# Designing a nanobody against a Myxococcus DcrB-related protein

The target is a DcrB-related protein from an unclassified Myxococcus, possibly a single domain of it. The modelled site spans a sheet of strands, an adjacent helix and several loops.

Target sequence: MSPRNSLRHGALTLSLPEGWQDTSQVIALGPEDGGFRPSVVVSVEPVKPSETAQQLAARMLSSIQQHAQSLTLLSERQVTHGDKVGVQREYILTLQGARIAQLQFCTVKEGMGLTFTFSQREDRFRATRAVGEAVFAQARVGGALEATPPRLGFIRA

Starting nanobody: QVQLVESGGGLVQAGGSLRLSCAASGRTSGLLIMGWFRQAPGKEREFVAAIGLRVGSTYYADSVKGRFTISRDNAKNTVYLQMNSLKPEDTAVYYCAATAFPAPVHNEEFYAYWGQGTQVTVSS

In silico complex, binder last:
Amino acid sequence: MSPRNSLRHGALTLSLPEGWQDTSQVIALGPEDGGFRPSVVVSVEPVKPSETAQQLAARMLSSIQQHAQSLTLLSERQVTHGDKVGVQREYILTLQGARIAQLQFCTVKEGMGLTFTFSQREDRFRATRAVGEAVFAQARVGGALEATPPRLGFIRA
Amino acid sequence: QVQLVESGGGLVQAGGSLRLSCAASGRTSGLLIMGWFRQAPGKEREFVAAIGLRVGSTYYADSVKGRFTISRDNAKNTVYLQMNSLKPEDTAVYYCAATAFPAPVHNEEFYAYWGQGTQVTVSS
């Protein structure tokens, strides 16, 4: 029996029947910036109770390195965003001829692995990365058993 | 590194059904998302459906919701697109695509691997 099974998007909360899964992708898109639209995507996956944010981040990086034709890792460190502790990294990828920077924050909570990814053109990244960090910092991760309605996801950003 | 091969396209009358397959081979470990895009003559390529390879989450373009179903056979590294209630507007070349990068599933720029495409033609 799951102690919590619900879907939350802004003011919306749905109680899901047992065995039903939230299939939403949480995406926020920024205004077009030189032919590119920056974004924040939140990826959610179940993890073992013992899996750490560091282990999640490591396997994500391994997958990215395996599939990237060009990857430059700029930084990786432990970061705290509000009540969320995890691993944050910055890297540059070449995709379809474009150079894309990603700021990525991996955290775990109550059996769920969460990966927040801000994507931007390489040449705009330094000027705009604080926007991505602000979205990460303001995100709240709530549980199914909370009495208070969830207040915020990335949809309002 | 990863090769995607589509199959199952063809000619079908409006109201009919087709099932597309996309087999992935090569270094498929670490892929996060596989999906389908389509391109009709004279139009830009558009998102159709995607499936997350970790938890099986599915995503659909509004134009196909309720008619198309994406699914996956984990053991075969294959995703399927079951297309029901087909309309002439569904006529297009359908492309399978895959990525290992966290990204908006609708944004083709983030898909690193693409198949050659399979033609679907829906006659009235």
């Amino acid at each position: 029996m799951s102690p919590r099974n619900s879907l939350r998007h802004g003011a919306l909360t749905l109680s899901l029947p047992e065995g039903w899964q939230d299939t939403s992708q949480v995406i926020a898109l920024g205004p077009e910036d030189g032919g590119f639209r920056p974004s924040v995507v939140v990826s959610v996956e179940p993890v073992k109770p013992s899996e750490t944010a560091q282990q999640l981040a490591a396997r994500m990086l391994s997958s990215i390195q395996q599939h990237a034709q060009s990857l430059t890792l700029l930084s990786e460190r432990q970061v705290t965003h509000g009540d969320k502790v995890g691993v944050q990294r910055e890297y540059i990828l070449t995709l379809q001829g474009a150079r894309i920077a990603q700021l990525q924050f991996c955290t775990v909570k109550e059996g769920m692995g969460l990966t927040f990814t801000f994507s931007q053109r390489e040449d705009r990244f330094r000027a705009t990365r604080a926007v991505g960090e602000a979205v990460f910092a303001q995100a709240r991760v709530g549980g199914a058993l909370e009495a208070t309605p969830p207040r915020l996801g990335f949809i309002r950003a | 590194q990863v090769q995607l091969v589509e199959s199952g396209g063809g000619l079908v009358q409006a109201g009919g059904s087709l099932r597309l397959s996309c087999a992935a081979s090569g270094r498929t470990s670490g892929l996060l998302i596989m999906g389908w895009f389509r391109q009709a003559p004279g139009k830009e390529r558009e998102f159709v459906a995607a499936i997350g390879l970790r938890v099986g989450s599915t995503y659909y373009a509004d134009s196909v919701k309720g008619r198309f179903t994406i699914s996956r056979d984990n053991a075969k590294n294959t995703v399927y697109l079951q297309m029901n209630s087909l309309k002439p507007e569904d006529t297009a070349v359908y492309y399978c695509a895959a990525t290992a990068f966290p990204a908006p599933v609708h944004n083709e720029e983030f898909y690193a691997y693409w198949g050659q495409g399979t033609q679907v033609t829906v006659s009235s």

Every structure here is computed, and every statement about binding is inferred from those models rather than measured. Residues are numbered sequentially along each chain, with no antibody numbering scheme.

The nanobody uses three loops. CDR1 meets the target's helix at Q66 and H67, CDR2 lies by target Q25, E45 and P46, and CDR3 reaches across the sheet. Each candidate changes the template, meaning the best nanobody so far.

1. What does G30A/F110M do? G30 in CDR1 grazes target S63 and H67, while F110 in CDR3 rests against target F36, I100 and S119. Prediction: The effect is strongly negative, and the template stays. The model cannot place this nanobody reliably. Lost glycine flexibility or lost aromatic packing could each be responsible.

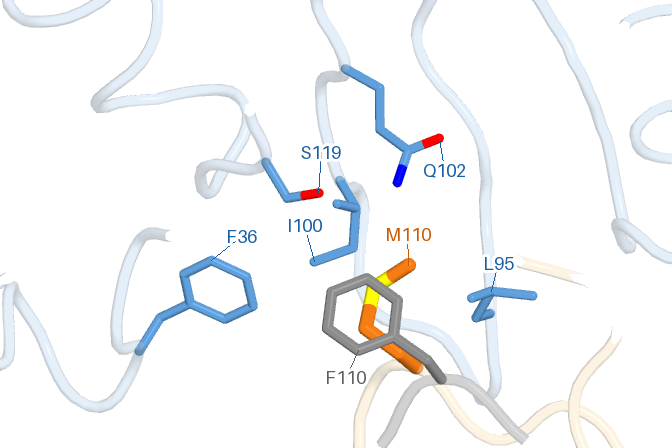
F110M is shown near target F36, I100 and S119, with the old side chain gray, the new one orange and target residues blue. Each close-up shows one of several predicted models, with close polar atoms joined by dashes; the description keeps to bonds found in a majority of the models.

2. How does E109F fare? This CDR3 glutamate only brushes target F36, L95 and Q96. Prediction: Modelled binding is improved, making this the template. F109 packs against target F36 and Q96, and a ring probably suits this largely hydrophobic patch better than a charge that prefers water.

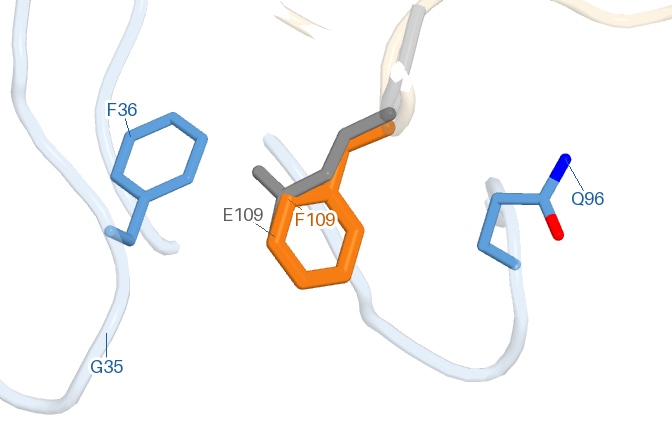
E109F is shown beside target G35, F36 and Q96.

3. What about S57P/Y113F? S57 in CDR2 skims target T23, and Y113 in CDR3 both packs against and hydrogen-bonds to target H67. Prediction: The candidate is far inferior by the score and is dropped. F113 keeps the packing but lacks the hydroxyl for the bond, and binder L31 loses target H67. P57 makes no lasting contact and may strain its loop, so either change could matter.

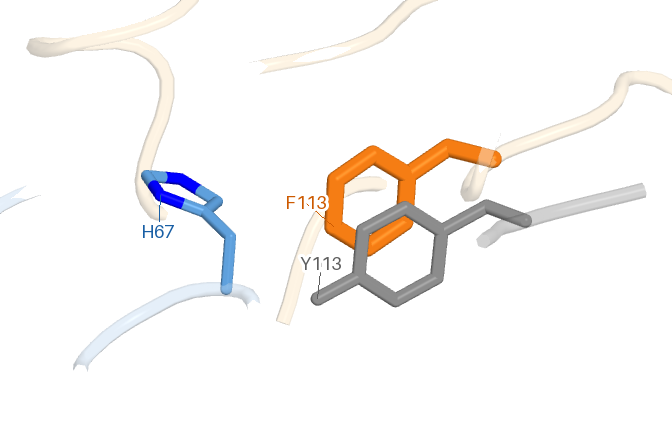
Y113F is shown beside target H67.

4. What follows from P104S? This CDR3 proline sits on the target's sheet at I27, S39 and V41. Prediction: Expected binding is reduced, so proline stays. Of those partners, serine keeps only I27. Despite new contacts elsewhere in CDR3, a small polar side chain seems a poor replacement for a rigid, nonpolar ring.

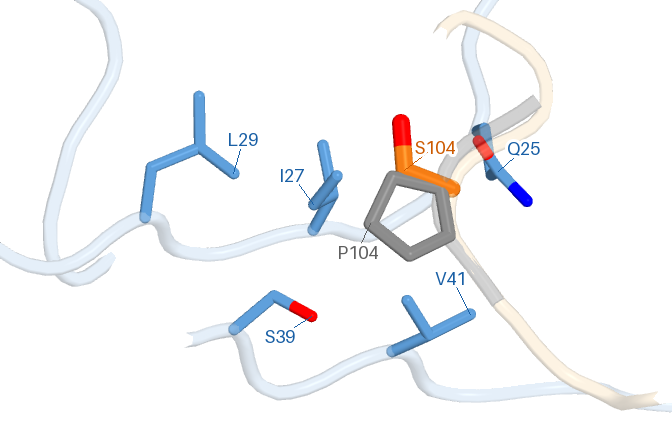
P104S is shown near target I27, S39 and V41.

5. How does Y59F/V105S/Y113W compare? Y59 in CDR2 and V105 in CDR3 both lean on target Q25, while Y113 bonds to target H67. Prediction: The effect is negative, and the template holds. F59 touches target S24 and Q25, and S105 hydrogen-bonds to that glutamine. However, target H67 loses its bonds to binder positions 113 and 29 and its packing with L31, which may outweigh the gains.

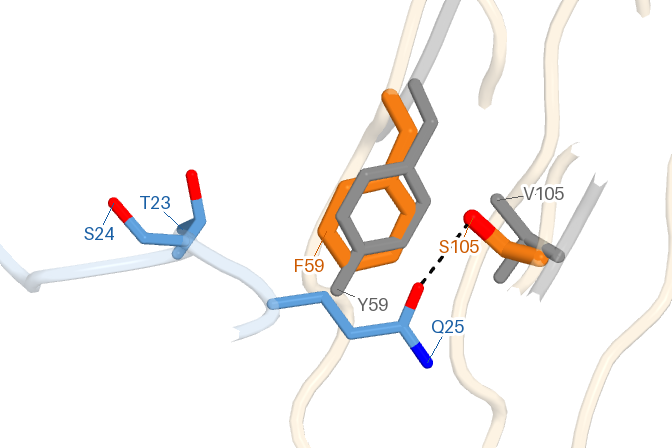
Y59F and V105S are shown with target T23, S24 and Q25.

6. What happens with S29T/F101I? The backbone of S29 in CDR1 bonds to target H67, and F101 in CDR3 contacts target I64, H67, A68, L93 and L95. Prediction: This candidate is superior by the score and becomes the template. T29 keeps the bond, while I101 packs only against target I64, now joined by binder P102. The contacts do not readily explain the gain, and neither change is tested alone.

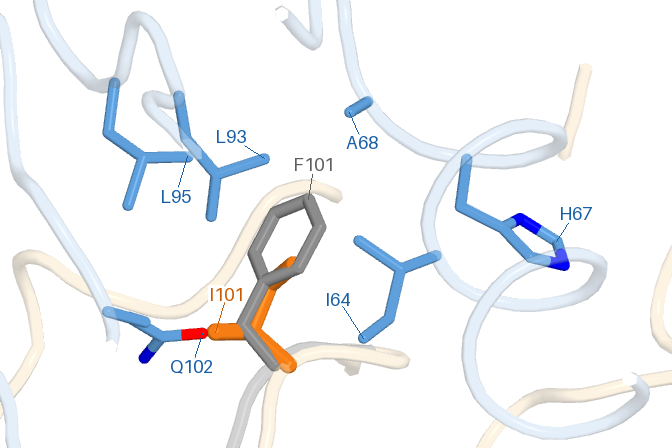
F101I is shown among target I64, H67, A68, L93 and L95.

7. What does G30L/S57K bring? G30 lies lightly against target S63 and H67, and S57 has no consistent partner. Prediction: Computed binding is sharply reduced, and neither change is kept. No dependable complex emerges. Leucine may crowd the target's helix, though the lysine cannot be cleared of blame.

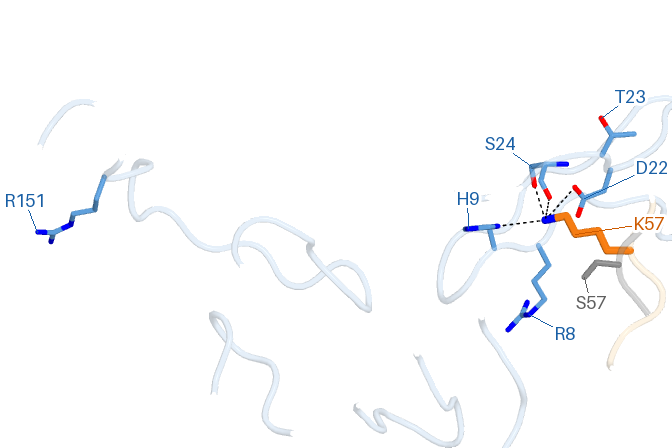
S57K is shown with target R8, D22, T23 and R151.

8. How does L31H play out? This CDR1 leucine rests on target H67. Prediction: The effect is negative, so leucine remains. H31 instead contacts target R59, M60 and S63, hydrogen-bonding to the last. Meanwhile T29 loses its bond to target H67 and I101 leaves target I64, suggesting that the new contacts disturb the existing fit along the helix.

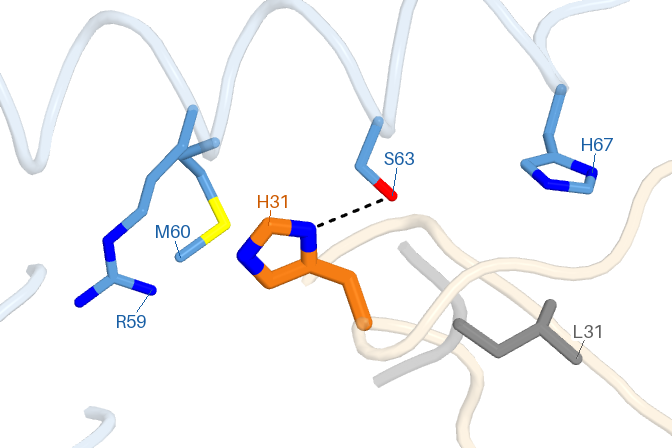
L31H is shown alongside target R59, M60, S63 and H67.

9. What comes of G52R/V55I/A103G? In CDR2, G52 has no regular contact and V55 packs against target E45 and P46. In CDR3, the A103 backbone bonds to target Q25. Prediction: Modelled binding is improved, and all three changes enter the template. R52 forms a salt bridge with target E45 and bonds to the backbone of target V44, while I55 and G103 preserve the earlier contacts. Binder R54 gains a bond to target P46, and G30 and A100 engage target S63. Charge pairing plausibly helps, but the credit cannot be divided.

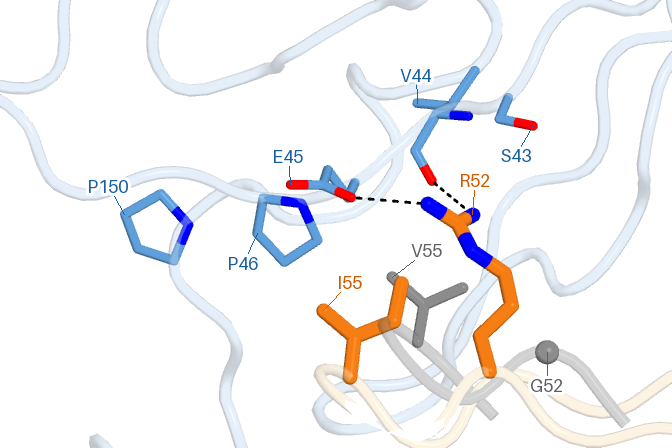
V55I and G52R are shown near target S43, V44, E45 and P46.

10. Where does L31F/I101P lead? L31 touches target H67, and in this template I101 sits against target A68, L93 and L95. Prediction: Expected binding is essentially unchanged, so the template stays. F31 still meets target H67, and P101 retains target L93 and L95. Both positions appear to accept different nonpolar shapes.

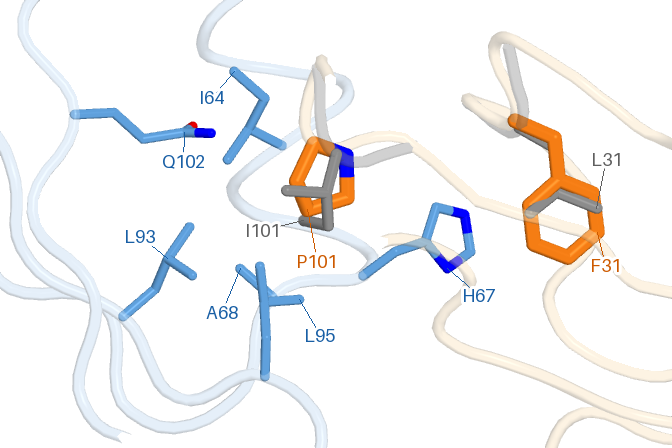
I101P and L31F are shown with target H67, A68, L93 and L95.

11. What is the effect of T29S/I55T/F109L? T29 bonds to target H67, I55 contacts target E45 and P46, and F109 now covers target F36, L95, Q96, A98 and I100. Prediction: The effect is about neutral, and the template is retained. S29 keeps the backbone bond, T55 keeps target E45, and L109 covers much of the same patch, suggesting that aromaticity is optional there. Binder R52 trades its salt bridge and backbone bond for a bond to target S43.

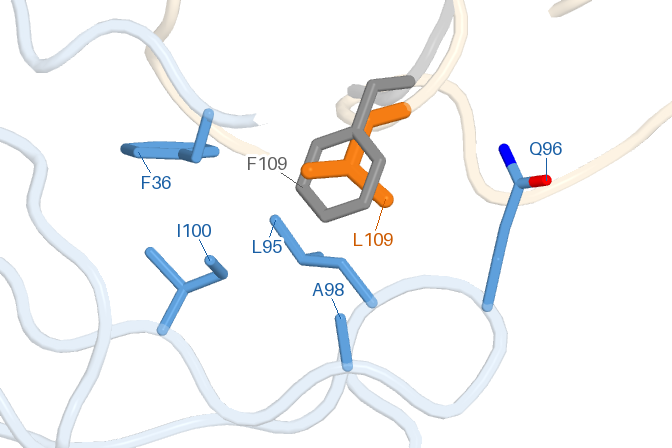
F109L is shown among target F36, L95, Q96, A98 and I100.

12. How does R54W compare? This CDR2 arginine forms a salt bridge with target E45 and bonds to the backbone of target P46, but sits near the like-charged target R59. Prediction: Tryptophan is inferior by the score and is not kept. It only packs against target E45, which also loses its bridge to binder R52. The arginine's polar contacts seem worth more than relief from repulsion.

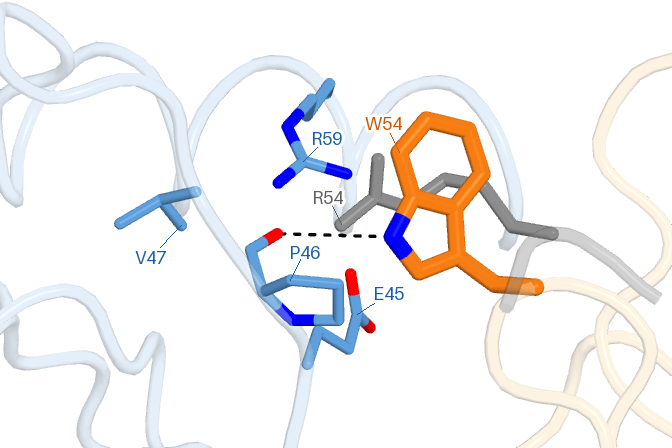
R54W is shown near target E45, P46 and R59.

13. What does F109N do? The phenylalanine spans the target patch around F36, L95 and I100. Prediction: Computed binding is greatly reduced, and F109 stays. Asparagine merely grazes target L95 and Q96, and binder G30 and R52 lose their bonds too. A short polar amide probably cannot bury this greasy surface.

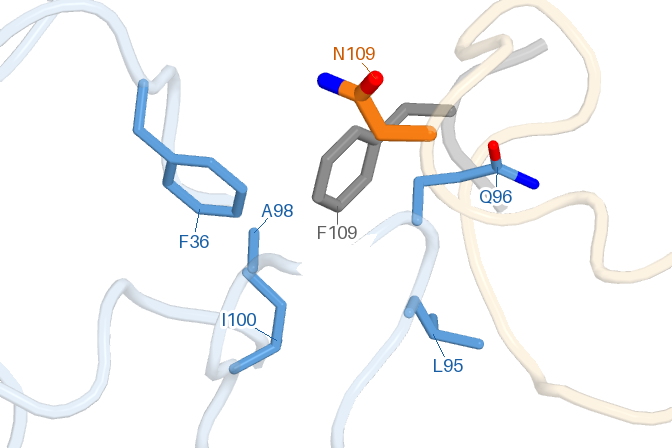
F109N is shown beside target F36, L95, Q96, A98 and I100.

14. What about G103V/F109Y/Y113H? The G103 backbone bonds to target Q25, F109 lies on the target's F36 patch, and Y113 bonds to target H67. Prediction: The effect is strongly negative, leaving the template in place. The model finds no convincing arrangement, so there are no contacts to interpret. A branched valine might distort the loop, or the tyrosine hydroxyl might fit the patch badly.

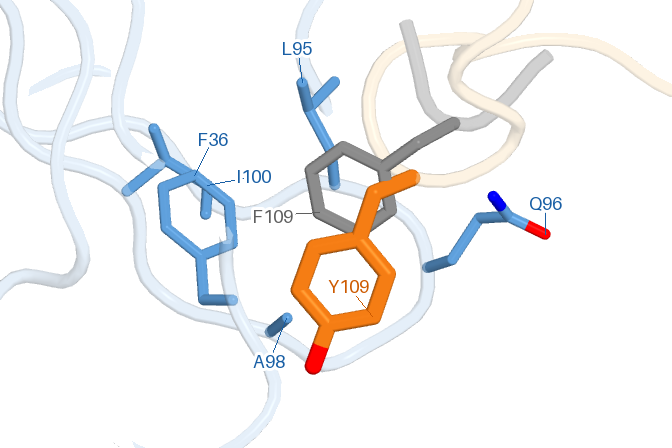
F109Y is shown with target F36, L95, Q96, A98 and I100.

15. How does I101V/Y113H fare? I101 contacts target A68, L93 and L95, while Y113 packs against and bonds to target H67. Prediction: Modelled binding is about the same, and the template stands. V101 retains both target leucines, and H113 still hydrogen-bonds to target H67. Preserving those interactions may be enough.

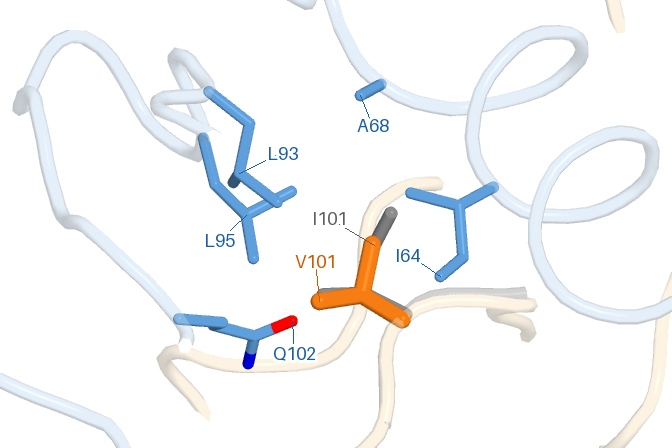
I101V is shown near target I64, A68, L93 and L95.

16. What happens with S57N/I101K? S57 has no stable partner, and I101 nestles against target A68, L93 and L95. Prediction: The candidate is far inferior by the score and is set aside. Its placement on the target is uncertain. A charge among nonpolar residues is a likely cause, though N57 may contribute.

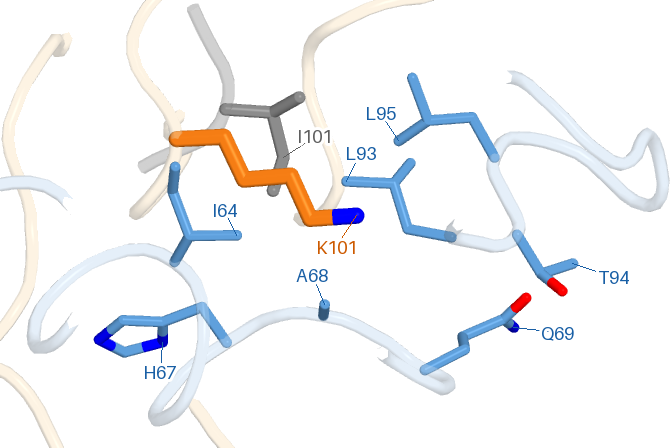
I101K, laid onto the template's pose, is shown with target I64, A68, L93 and L95.

17. What follows from F109A? The ring contacts target F36, L95, Q96, A98 and I100. Prediction: Expected binding is greatly reduced, and the change is discarded. Alanine hardly reaches the patch, and binder R52 and R54 each lose a polar contact. Neighbouring F110 picks up target F36 and I100, but apparently cannot replace the missing bulk.

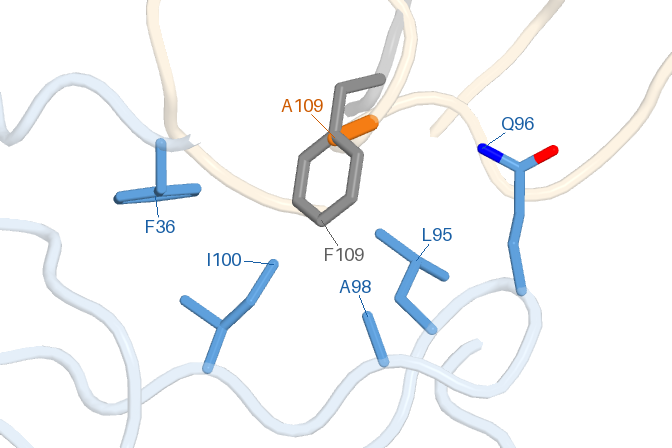
F109A is shown among target F36, L95, Q96, A98 and I100.

The best design is candidate 9, which carries S29T/G52R/V55I/F101I/A103G/E109F. Its predicted binding is greatly improved over the start, and its interface is modelled with confidence.

Final nanobody: QVQLVESGGGLVQAGGSLRLSCAASGRTTGLLIMGWFRQAPGKEREFVAAIRLRIGSTYYADSVKGRFTISRDNAKNTVYLQMNSLKPEDTAVYYCAATAIPGPVHNEFFYAYWGQGTQVTVSS

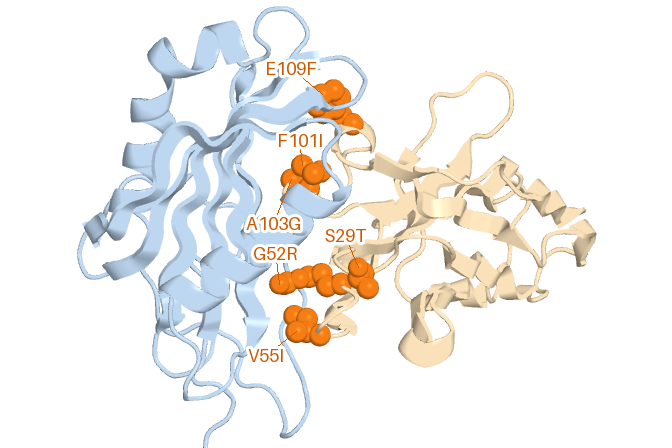
The final complex is shown with the target pale blue, the binder pale orange and side chains that differ from the start as orange spheres.

What does this target want from a binder? The predictions most clearly favor a large hydrophobic side chain at binder position 109, against target F36, L95 and I100. Phenylalanine serves well, and leucine is tolerated alongside other changes. They also favor P104 on the target's sheet and a nonpolar residue at 101, where isoleucine, valine and proline all appear in comparable designs.

Around that core, the models favor arginine at binder position 54, facing target E45. R52 belongs to an improved combination, although its salt bridge seems dispensable. At target H67, they favor a nonpolar binder residue at 31, a backbone bond from 29 and, more tentatively, a side chain at 113 that keeps its hydrogen bond.

The predictions argue against small or polar residues at 109, serine at 104, histidine at 31 and tryptophan at 54. Replacing G30, S57 or F110, or introducing K101 or V103, also looks risky, though that evidence comes only from combined changes.